A phenylalanine on a loop of the target, a bacterial DUF6671 domain-containing protein, lay against several nonpolar side chains of a 65-residue, three-helix minibinder. Around it were a proline-rich stretch, short strands and scattered charges. All structures and binding effects described here were computed, and none was measured.

Target sequence: MLCHVGHSFMASHLWAKAGDSTTMSQAKHVTPIEAPYQGRTAVLATKHQKEAVLGPLFHEELGLRLIVPADLNTDLLGTFSGEIPRPGPPREVLLKKVRWGMKVTGLSLGIASEGSFGPAPDLPFMSVDHEMLAFIDDDLGIQIVEQIVSPDTNFASIAVRSVDDLTEFLPRCGFPDHGLIVRPNVRQEPDMLFKVFKGITTPAALQEAVAFSAGVSADGLARVETDMRAHMNPTRQRVLRQLGTQLVRRLASRCPACGVPGWGLVDVVRGLPCQACGEDTDWVKQEIWGCARCEHQEARDRSDGLTAVGPEHCRWCNP

Starting binder: MDEEEILKRMRRFYKYIQNNGSGFDDESFLEFMLRQLRAAFRDDPEEYELFLRAFKRFAEEVLKR

The predicted pose of the binder on its target:
Amino acid sequence: MLCHVGHSFMASHLWAKAGDSTTMSQAKHVTPIEAPYQGRTAVLATKHQKEAVLGPLFHEELGLRLIVPADLNTDLLGTFSGEIPRPGPPREVLLKKVRWGMKVTGLSLGIASEGSFGPAPDLPFMSVDHEMLAFIDDDLGIQIVEQIVSPDTNFASIAVRSVDDLTEFLPRCGFPDHGLIVRPNVRQEPDMLFKVFKGITTPAALQEAVAFSAGVSADGLARVETDMRAHMNPTRQRVLRQLGTQLVRRLASRCPACGVPGWGLVDVVRGLPCQACGEDTDWVKQEIWGCARCEHQEARDRSDGLTAVGPEHCRWCNP
Amino acid sequence: MDEEEILKRMRRFYKYIQNNGSGFDDESFLEFMLRQLRAAFRDDPEEYELFLRAFKRFAEEVLKR
Repeated sequence: MLCHVGHSFMASHLWAKAGDSTTMSQAKHVTPIEAPYQGRTAVLATKHQKEAVLGPLFHEELGLRLIVPADLNTDLLGTFSGEIPRPGPPREVLLKKVRWGMKVTGLSLGIASEGSFGPAPDLPFMSVDHEMLAFIDDDLGIQIVEQIVSPDTNFASIAVRSVDDLTEFLPRCGFPDHGLIVRPNVRQEPDMLFKVFKGITTPAALQEAVAFSAGVSADGLARVETDMRAHMNPTRQRVLRQLGTQLVRRLASRCPACGVPGWGLVDVVRGLPCQACGEDTDWVKQEIWGCARCEHQEARDRSDGLTAVGPEHCRWCNP
Repeated sequence: MDEEEILKRMRRFYKYIQNNGSGFDDESFLEFMLRQLRAAFRDDPEEYELFLRAFKRFAEEVLKR
């Protein structure tokens, strides 16, 4: 049986090459710096208690302590509830968060995460969780962005008149272990301010929020949404933990030529053959592993061992 | 959209997830798809049956791989 999951190919598609190339003094004979982050501190530019998920991972695997700055307002870069629109592409927002946290703390190591939820390509009724996690080391001149796309999300919303209409929605969303957000479904006036009830985890609070929001909505309906903020959503925390694990493993991996942390997947070669006709498909054939700073790269077979795909994935056998 | 087109879209979604380093086994991926498909077409049984037929074929392809 071939590997069912666990491809990290997509993480490499968002990695930017590290800063300046450094000439290796003795590439194959360089002894890497043992535990380059042991005992060091990085800023985690976050709200919503993501340090509870990420802190243990970085500490246990790298000896790297994460601190969260007091009064850091990353919500000005956008919110999931829409009060503050996001100011640009997710990768640029992520890197601005890292840089801002490093500036505020004066630290040379910085981390931030960014997530978004929305329709899958090709199947717009499916929701996916897009998570990105960035690490910057200004001492070594490296910048790494890892990502994951996960269908494991409870991202959903519904418009209802009363809590009685939520009988099937609540178990689907994992309530009360997962929180909810409630607001009026429509606004009578575009500039009218409405209370948005966030972090709802009890039936009594839910009933109150729905009754209020439906009562003030022009259509008589409350909009009930899953609360996607990390501290209110255990499902999202699992995805963040998976992504955090992916990043710490990459940071623990050293370039075989220069010894710099961040050795991992940077590109792919497509053309995995059709098992029926032998023609190239657009599936990944090989992984390209590369350094976060120098130009050393190595080609590797797929980590899952897959050497061919069925004719259903071949444009010649199944046009 | 007919059953064959839906199946092609499911294959493209699977490839998209595989290419984005999801870290799921295939059984878990199929479970998450089915859960969301049930939710999306709860009030549309005709569309649900169409998508479910495509999904059953898709799941067989994935699990025999």

Residues numbered above 65 belong to the target, and the rest to the binder unless stated otherwise. At the start, helix 1 reached from D122 to V149 and W283, while helix 2 covered F125, M126 and P151. Each candidate was compared with its parent, the best design up to that point.

K15R was predicted to be about equivalent to the parent. In helix 1, arginine reproduced the lysine's salt bridge to D282 and its packing against W283, as might be expected of another long, positive side chain. The mutation was not kept.

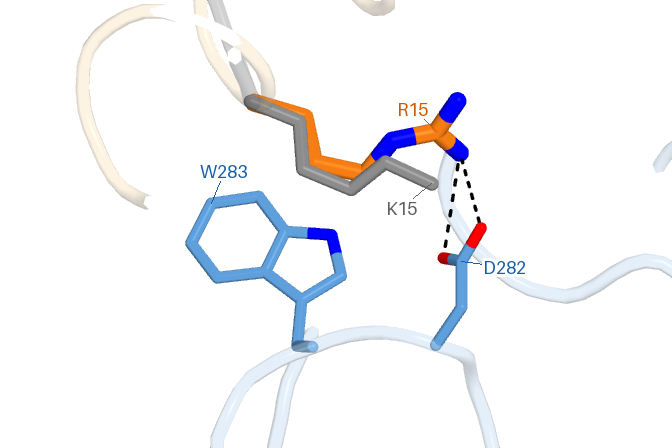
K15R beside target D282 and W283, with the old side chain in gray, the new one in orange and target residues in blue. Only one of the repeated predictions is pictured each time, with dashes for its possible hydrogen bonds; some don't hold up in repeat predictions, and the text doesn't count them.

The binder bearing Q18K/F32H was predicted to engage the target about as tightly as the parent. Q18 had no stable contact, whereas K18 met W283 and formed a backbone hydrogen bond with R302. In helix 2, histidine preserved the phenylalanine's contacts with P151 and D152, suggesting that another ring could serve there. The binder shifted position, and neither mutation was retained.

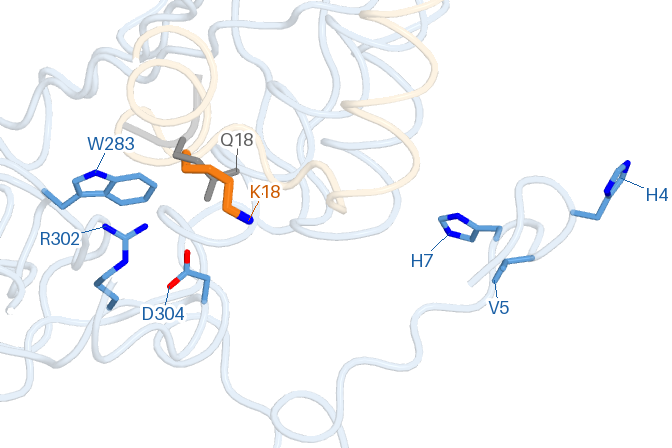
Q18K with target W283, R302 and D304.

Predicted binding of the G23Y variant was essentially unchanged. The loop glycine had grazed Q242, and the tyrosine only brushed E287 and S303. N19 gained backbone partners at D282 and V284, while F24 lost D152. G23 stayed.

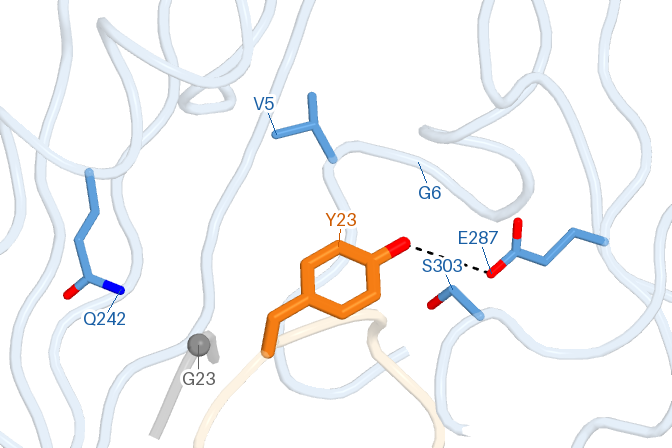
G23Y with target Q242, E287 and S303.

In the N19W/G21L variant, modelled recognition of the target roughly equalled that of the parent. Both positions had made only glancing contacts; now W19 lay against V268 and V284, and L21 against L265. This added nonpolar contact brought no clear benefit and was not carried forward.

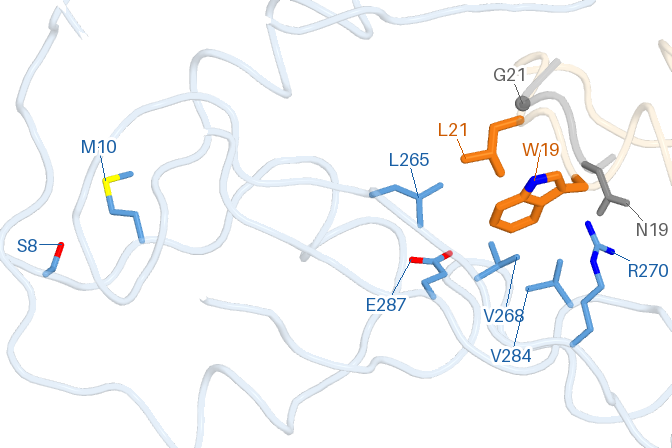
N19W/G21L with target L265, V268, R270 and V284.

For R11F/D25I, computed binding was weaker than the parent's. F11 still touched E312 and H313, but without a positive charge to complement the glutamate. The loop residue D25 had no lasting contact, and I25 merely skimmed target F9. The binder shifted, parting F13 from V128 and I17 from V149. Either mutation could have been responsible, and both were dropped.

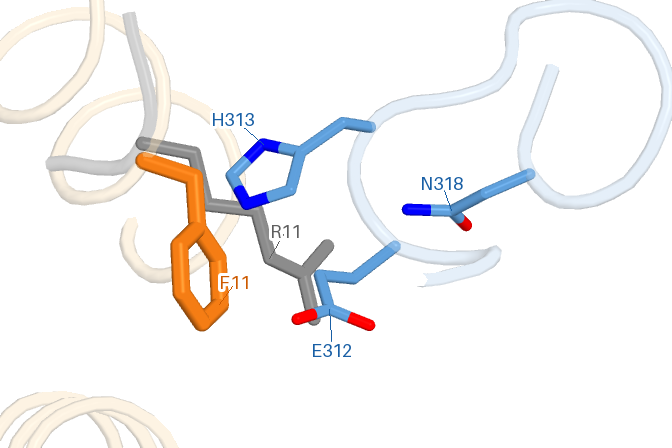
R11F with target E312, H313 and N318.

G21N was predicted to bind more strongly than the parent. Where the glycine just after helix 1 had scarcely reached the target, asparagine rested on I148 and hydrogen-bonded to Q242 and the backbone of V149. The binder moved, and F24 lost S150. A small amide probably suited this strand because it could pair with backbone groups, which the leucine side chain tried earlier could not. This candidate became the parent.

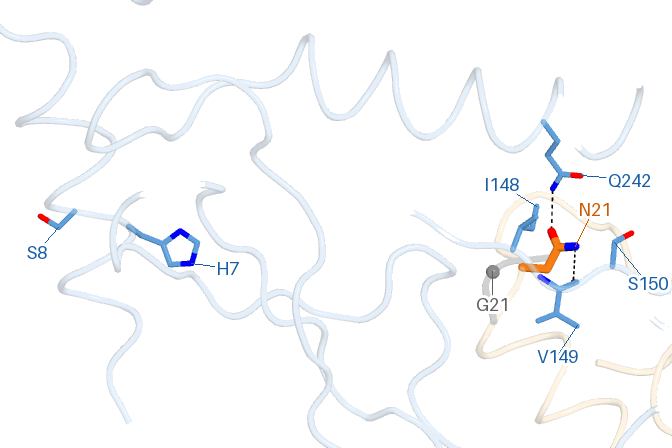
G21N with target I148, V149, S150 and Q242.

The binder bearing K15R/I17L was expected to engage the target less tightly than the new parent. R15 kept the salt bridge to D282, but L17 only grazed V149 and P151, where the isoleucine had been well seated. N20 and N21 lost their hydrogen bonds to V149, and N21 also lost Q242. As K15R alone had been neutral in the starting design, I17L was the likelier cause. The pair was discarded.

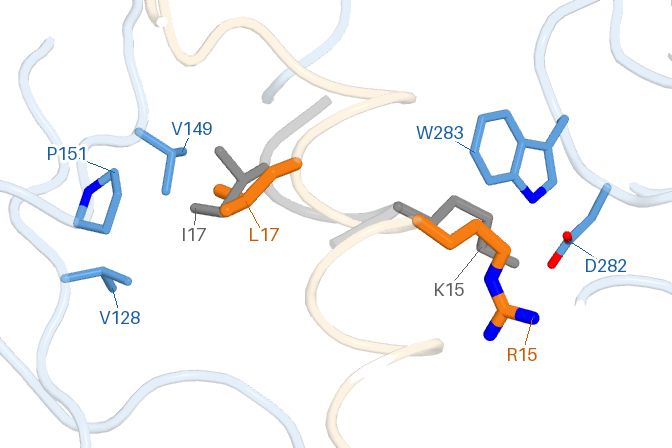
K15R/I17L with target V149, P151, D282 and W283.

Predicted binding of the Q36I/R65F variant was severely impaired. In helix 2, Q36 had touched M126 and hydrogen-bonded to the backbones of S127 and P151; isoleucine instead lay against F125 and M126. At the C terminus, F65 gave up the arginine's contact with L306. The cost could not be divided between the mutations, and neither was kept.

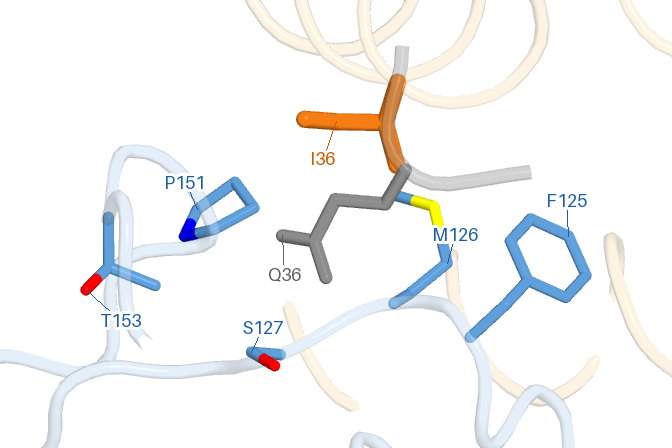
Q36I with target F125, M126, S127 and P151.

In the Q36L variant, modelled recognition was poorer than in the parent. Leucine retained only the contact with M126. A bulky, branched hydrocarbon may have fitted badly beside the polar backbone groups that glutamine had paired with. Q36 remained.

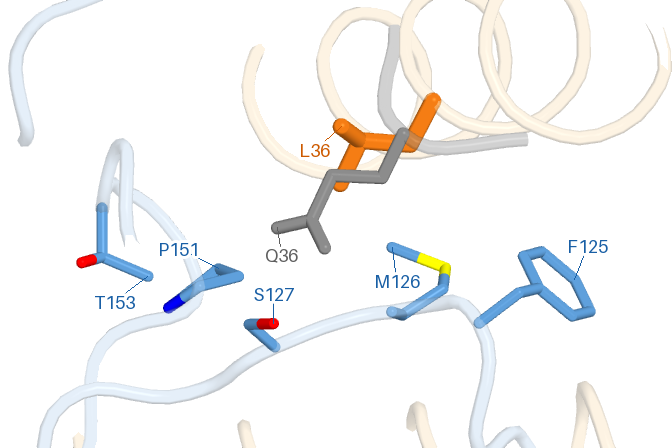
Q36L with target M126, S127 and P151.

For F29M/A39P, computed binding fell below that of the parent. F29 had lightly touched P151, and M29 found no consistent partner. P39 met R172 as alanine had, but proline lacks a backbone NH and may have distorted helix 2. F13 also lost V128, and I17 lost V149. Both mutations were set aside.

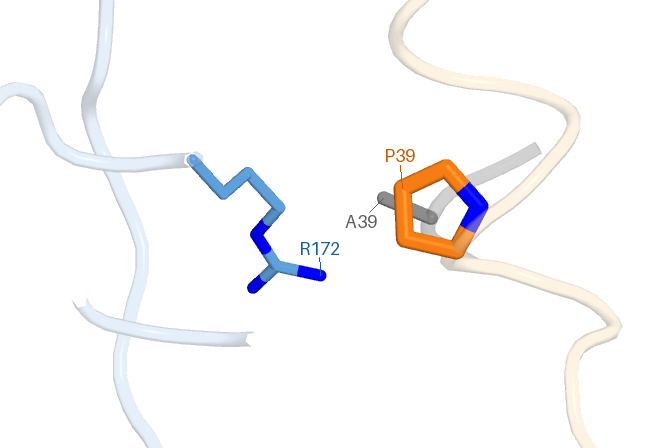
A39P beside target R172.

Y16F/A40L was predicted to be weaker than the parent. F16 kept the tyrosine's contacts with P121 and V149, and L40 extended the alanine's contact with F125 to include M126. However, I17 lost P151, N20 lost its backbone bond to V149, and N21 left I148. The larger residue at 40 may have displaced the binder, although a role for the missing hydroxyl was not excluded. The parent stood.

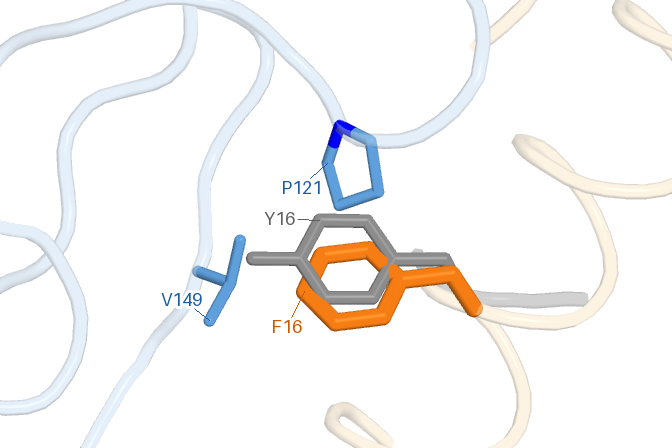
Y16F with target P121 and V149.

The binder bearing M10L/R11Y was modelled as engaging the target less tightly than the parent. L10, like the methionine, only brushed L123. Y11 kept H313 but lost E312, and farther away Q36 lost its hydrogen bonds to S127 and P151. Together with the R11F result, this hinted that arginine suited the spot beside E312 better than an aromatic ring, though neither replacement was tested alone. The candidate was not adopted.

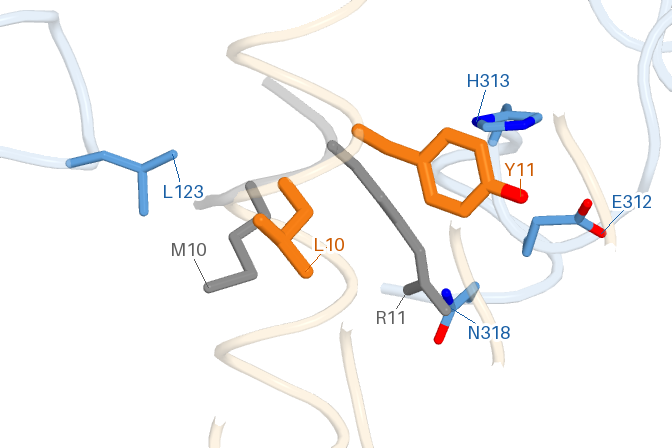
M10L/R11Y with target L123, E312 and H313.

Predicted binding of the K15R variant, now in the N21 background, was about unchanged. Arginine lay against D282 and W283 but lacked the lysine's salt bridge, so that bridge appeared not to be decisive. K15 was retained.

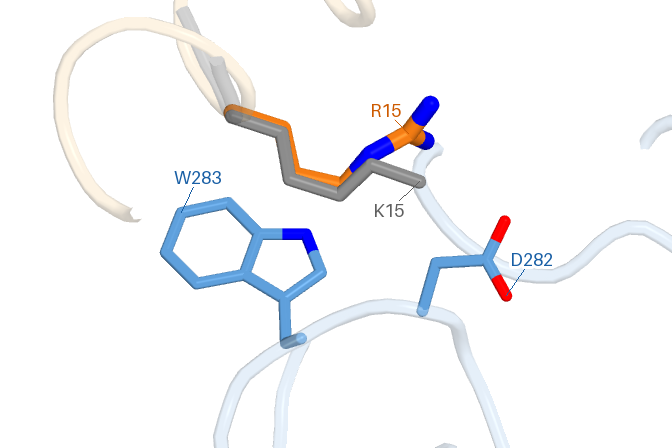
K15R with target D282 and W283.

In the F24L/F51H variant, modelled recognition was improved over the parent. The smaller loop residue L24 kept P151 and released D152, while H51 in helix 3 met F125 as the phenylalanine had. M10 settled onto L123, but R9 and R12 packed less against the D122 loop. These contacts did not readily explain the gain, and neither mutation could be credited alone. Both entered the new parent.

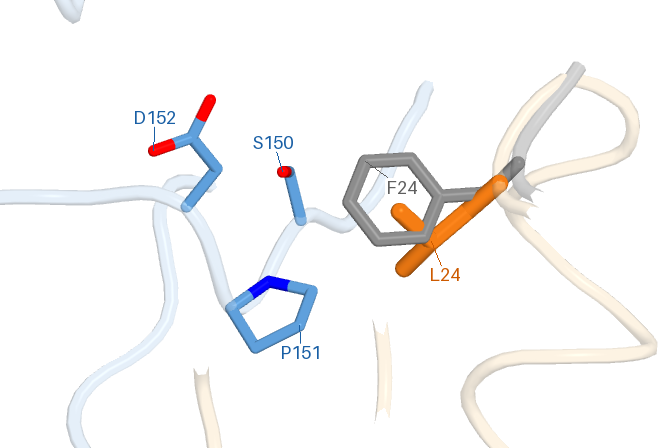
F24L with target S150, P151 and D152.

For I17L alone, computed binding was far weaker than the parent's. Leucine still touched V149 and P151, but the neighboring hydrogen bonds rearranged. N20 lost its backbone bond to V149, and N21 traded its side-chain bond to that residue for a backbone one, also gaining Q147 and Q246. F32 lost P151. Since both I17L candidates disturbed N20 and N21, isoleucine's branching close to the backbone probably helped position the end of helix 1 against the strand. I17 was kept.

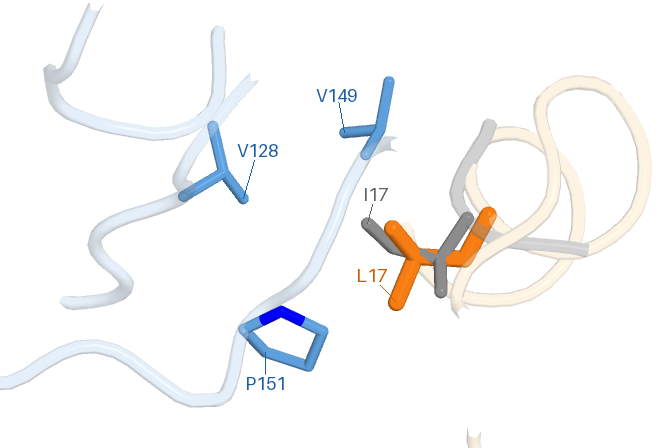
I17L with target V128, V149 and P151.

F32T was predicted to bind more weakly than the parent. Threonine reached P151 but not D152, and N21 lost I148 and its side-chain bond to V149, despite forming other hydrogen bonds. Histidine had been tolerated here alongside Q18K, so a flat ring spanning P151 and D152 seemed to be the useful feature. F32 stayed.

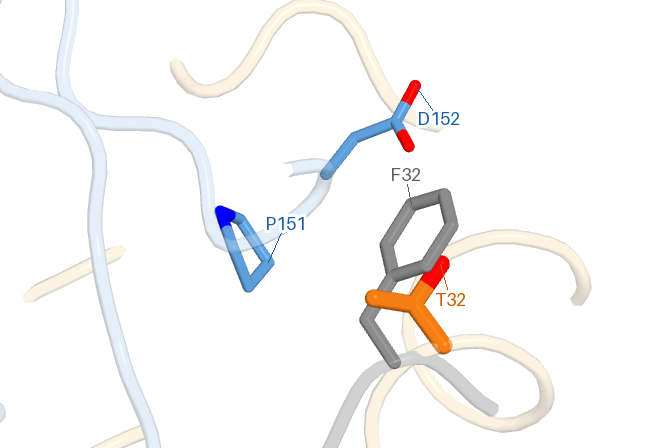
F32T with target P151 and D152.

The binder bearing Q36A was expected to engage the target about as tightly as the parent. Alanine touched F125 and M126 without the glutamine's hydrogen bonds, and M33 gained contact with F125. Those bonds therefore appeared dispensable, at least in this background, and the earlier cost of leucine more plausibly reflected misplaced nonpolar bulk. The mutation was not taken up.

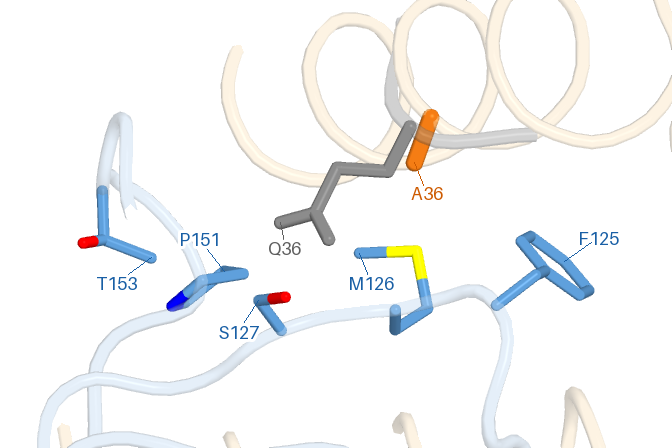
Q36A with target F125, M126, S127 and P151.

The best design overall carried G21N/F24L/F51H. It was predicted to bind far better than the starting binder, with a confidently modelled interface.

Final binder: MDEEEILKRMRRFYKYIQNNNSGLDDESFLEFMLRQLRAAFRDDPEEYELHLRAFKRFAEEVLKR

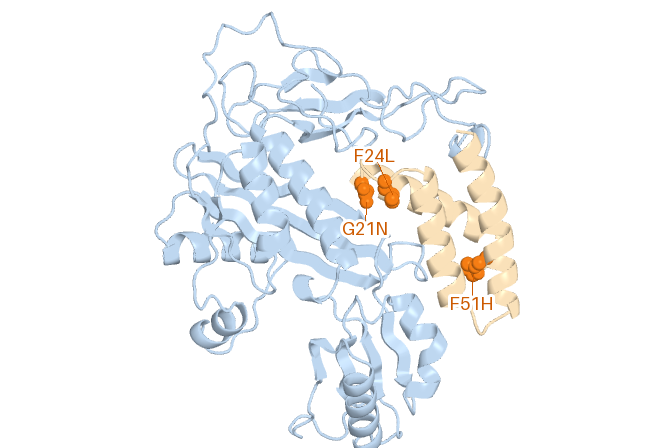
The final complex, with the target in pale blue, the binder in pale orange and side chains that differ from the start as orange spheres.

The predictions favored a binder that combined nonpolar coverage of the loop from A120 to M126 with a close fit to the stretch from Q147 to D152. F13, M33, L37, A40 and F41 supplied much of that coverage, though of these only A40 was varied. Along the second stretch, the preferred arrangement was isoleucine at 17 against V149 and P151, asparagine at 21 bonded to the V149 backbone, and a ring at 32 over P151 and D152. Leucine at 24 and histidine at 51 were favored as a pair. Position 36 accepted glutamine or alanine, and position 15 lysine or arginine, while R12 and R42 faced acidic partners at D122 and E168.

The models argued against leucine at 17, threonine at 32 and bulky aliphatic residues at 36. Aromatics at 11, proline at 39 and leucine at 40 were also suspect, but appeared only in double mutants. Larger side chains at 18, 19 and 23 brought no evident gain in predicted binding.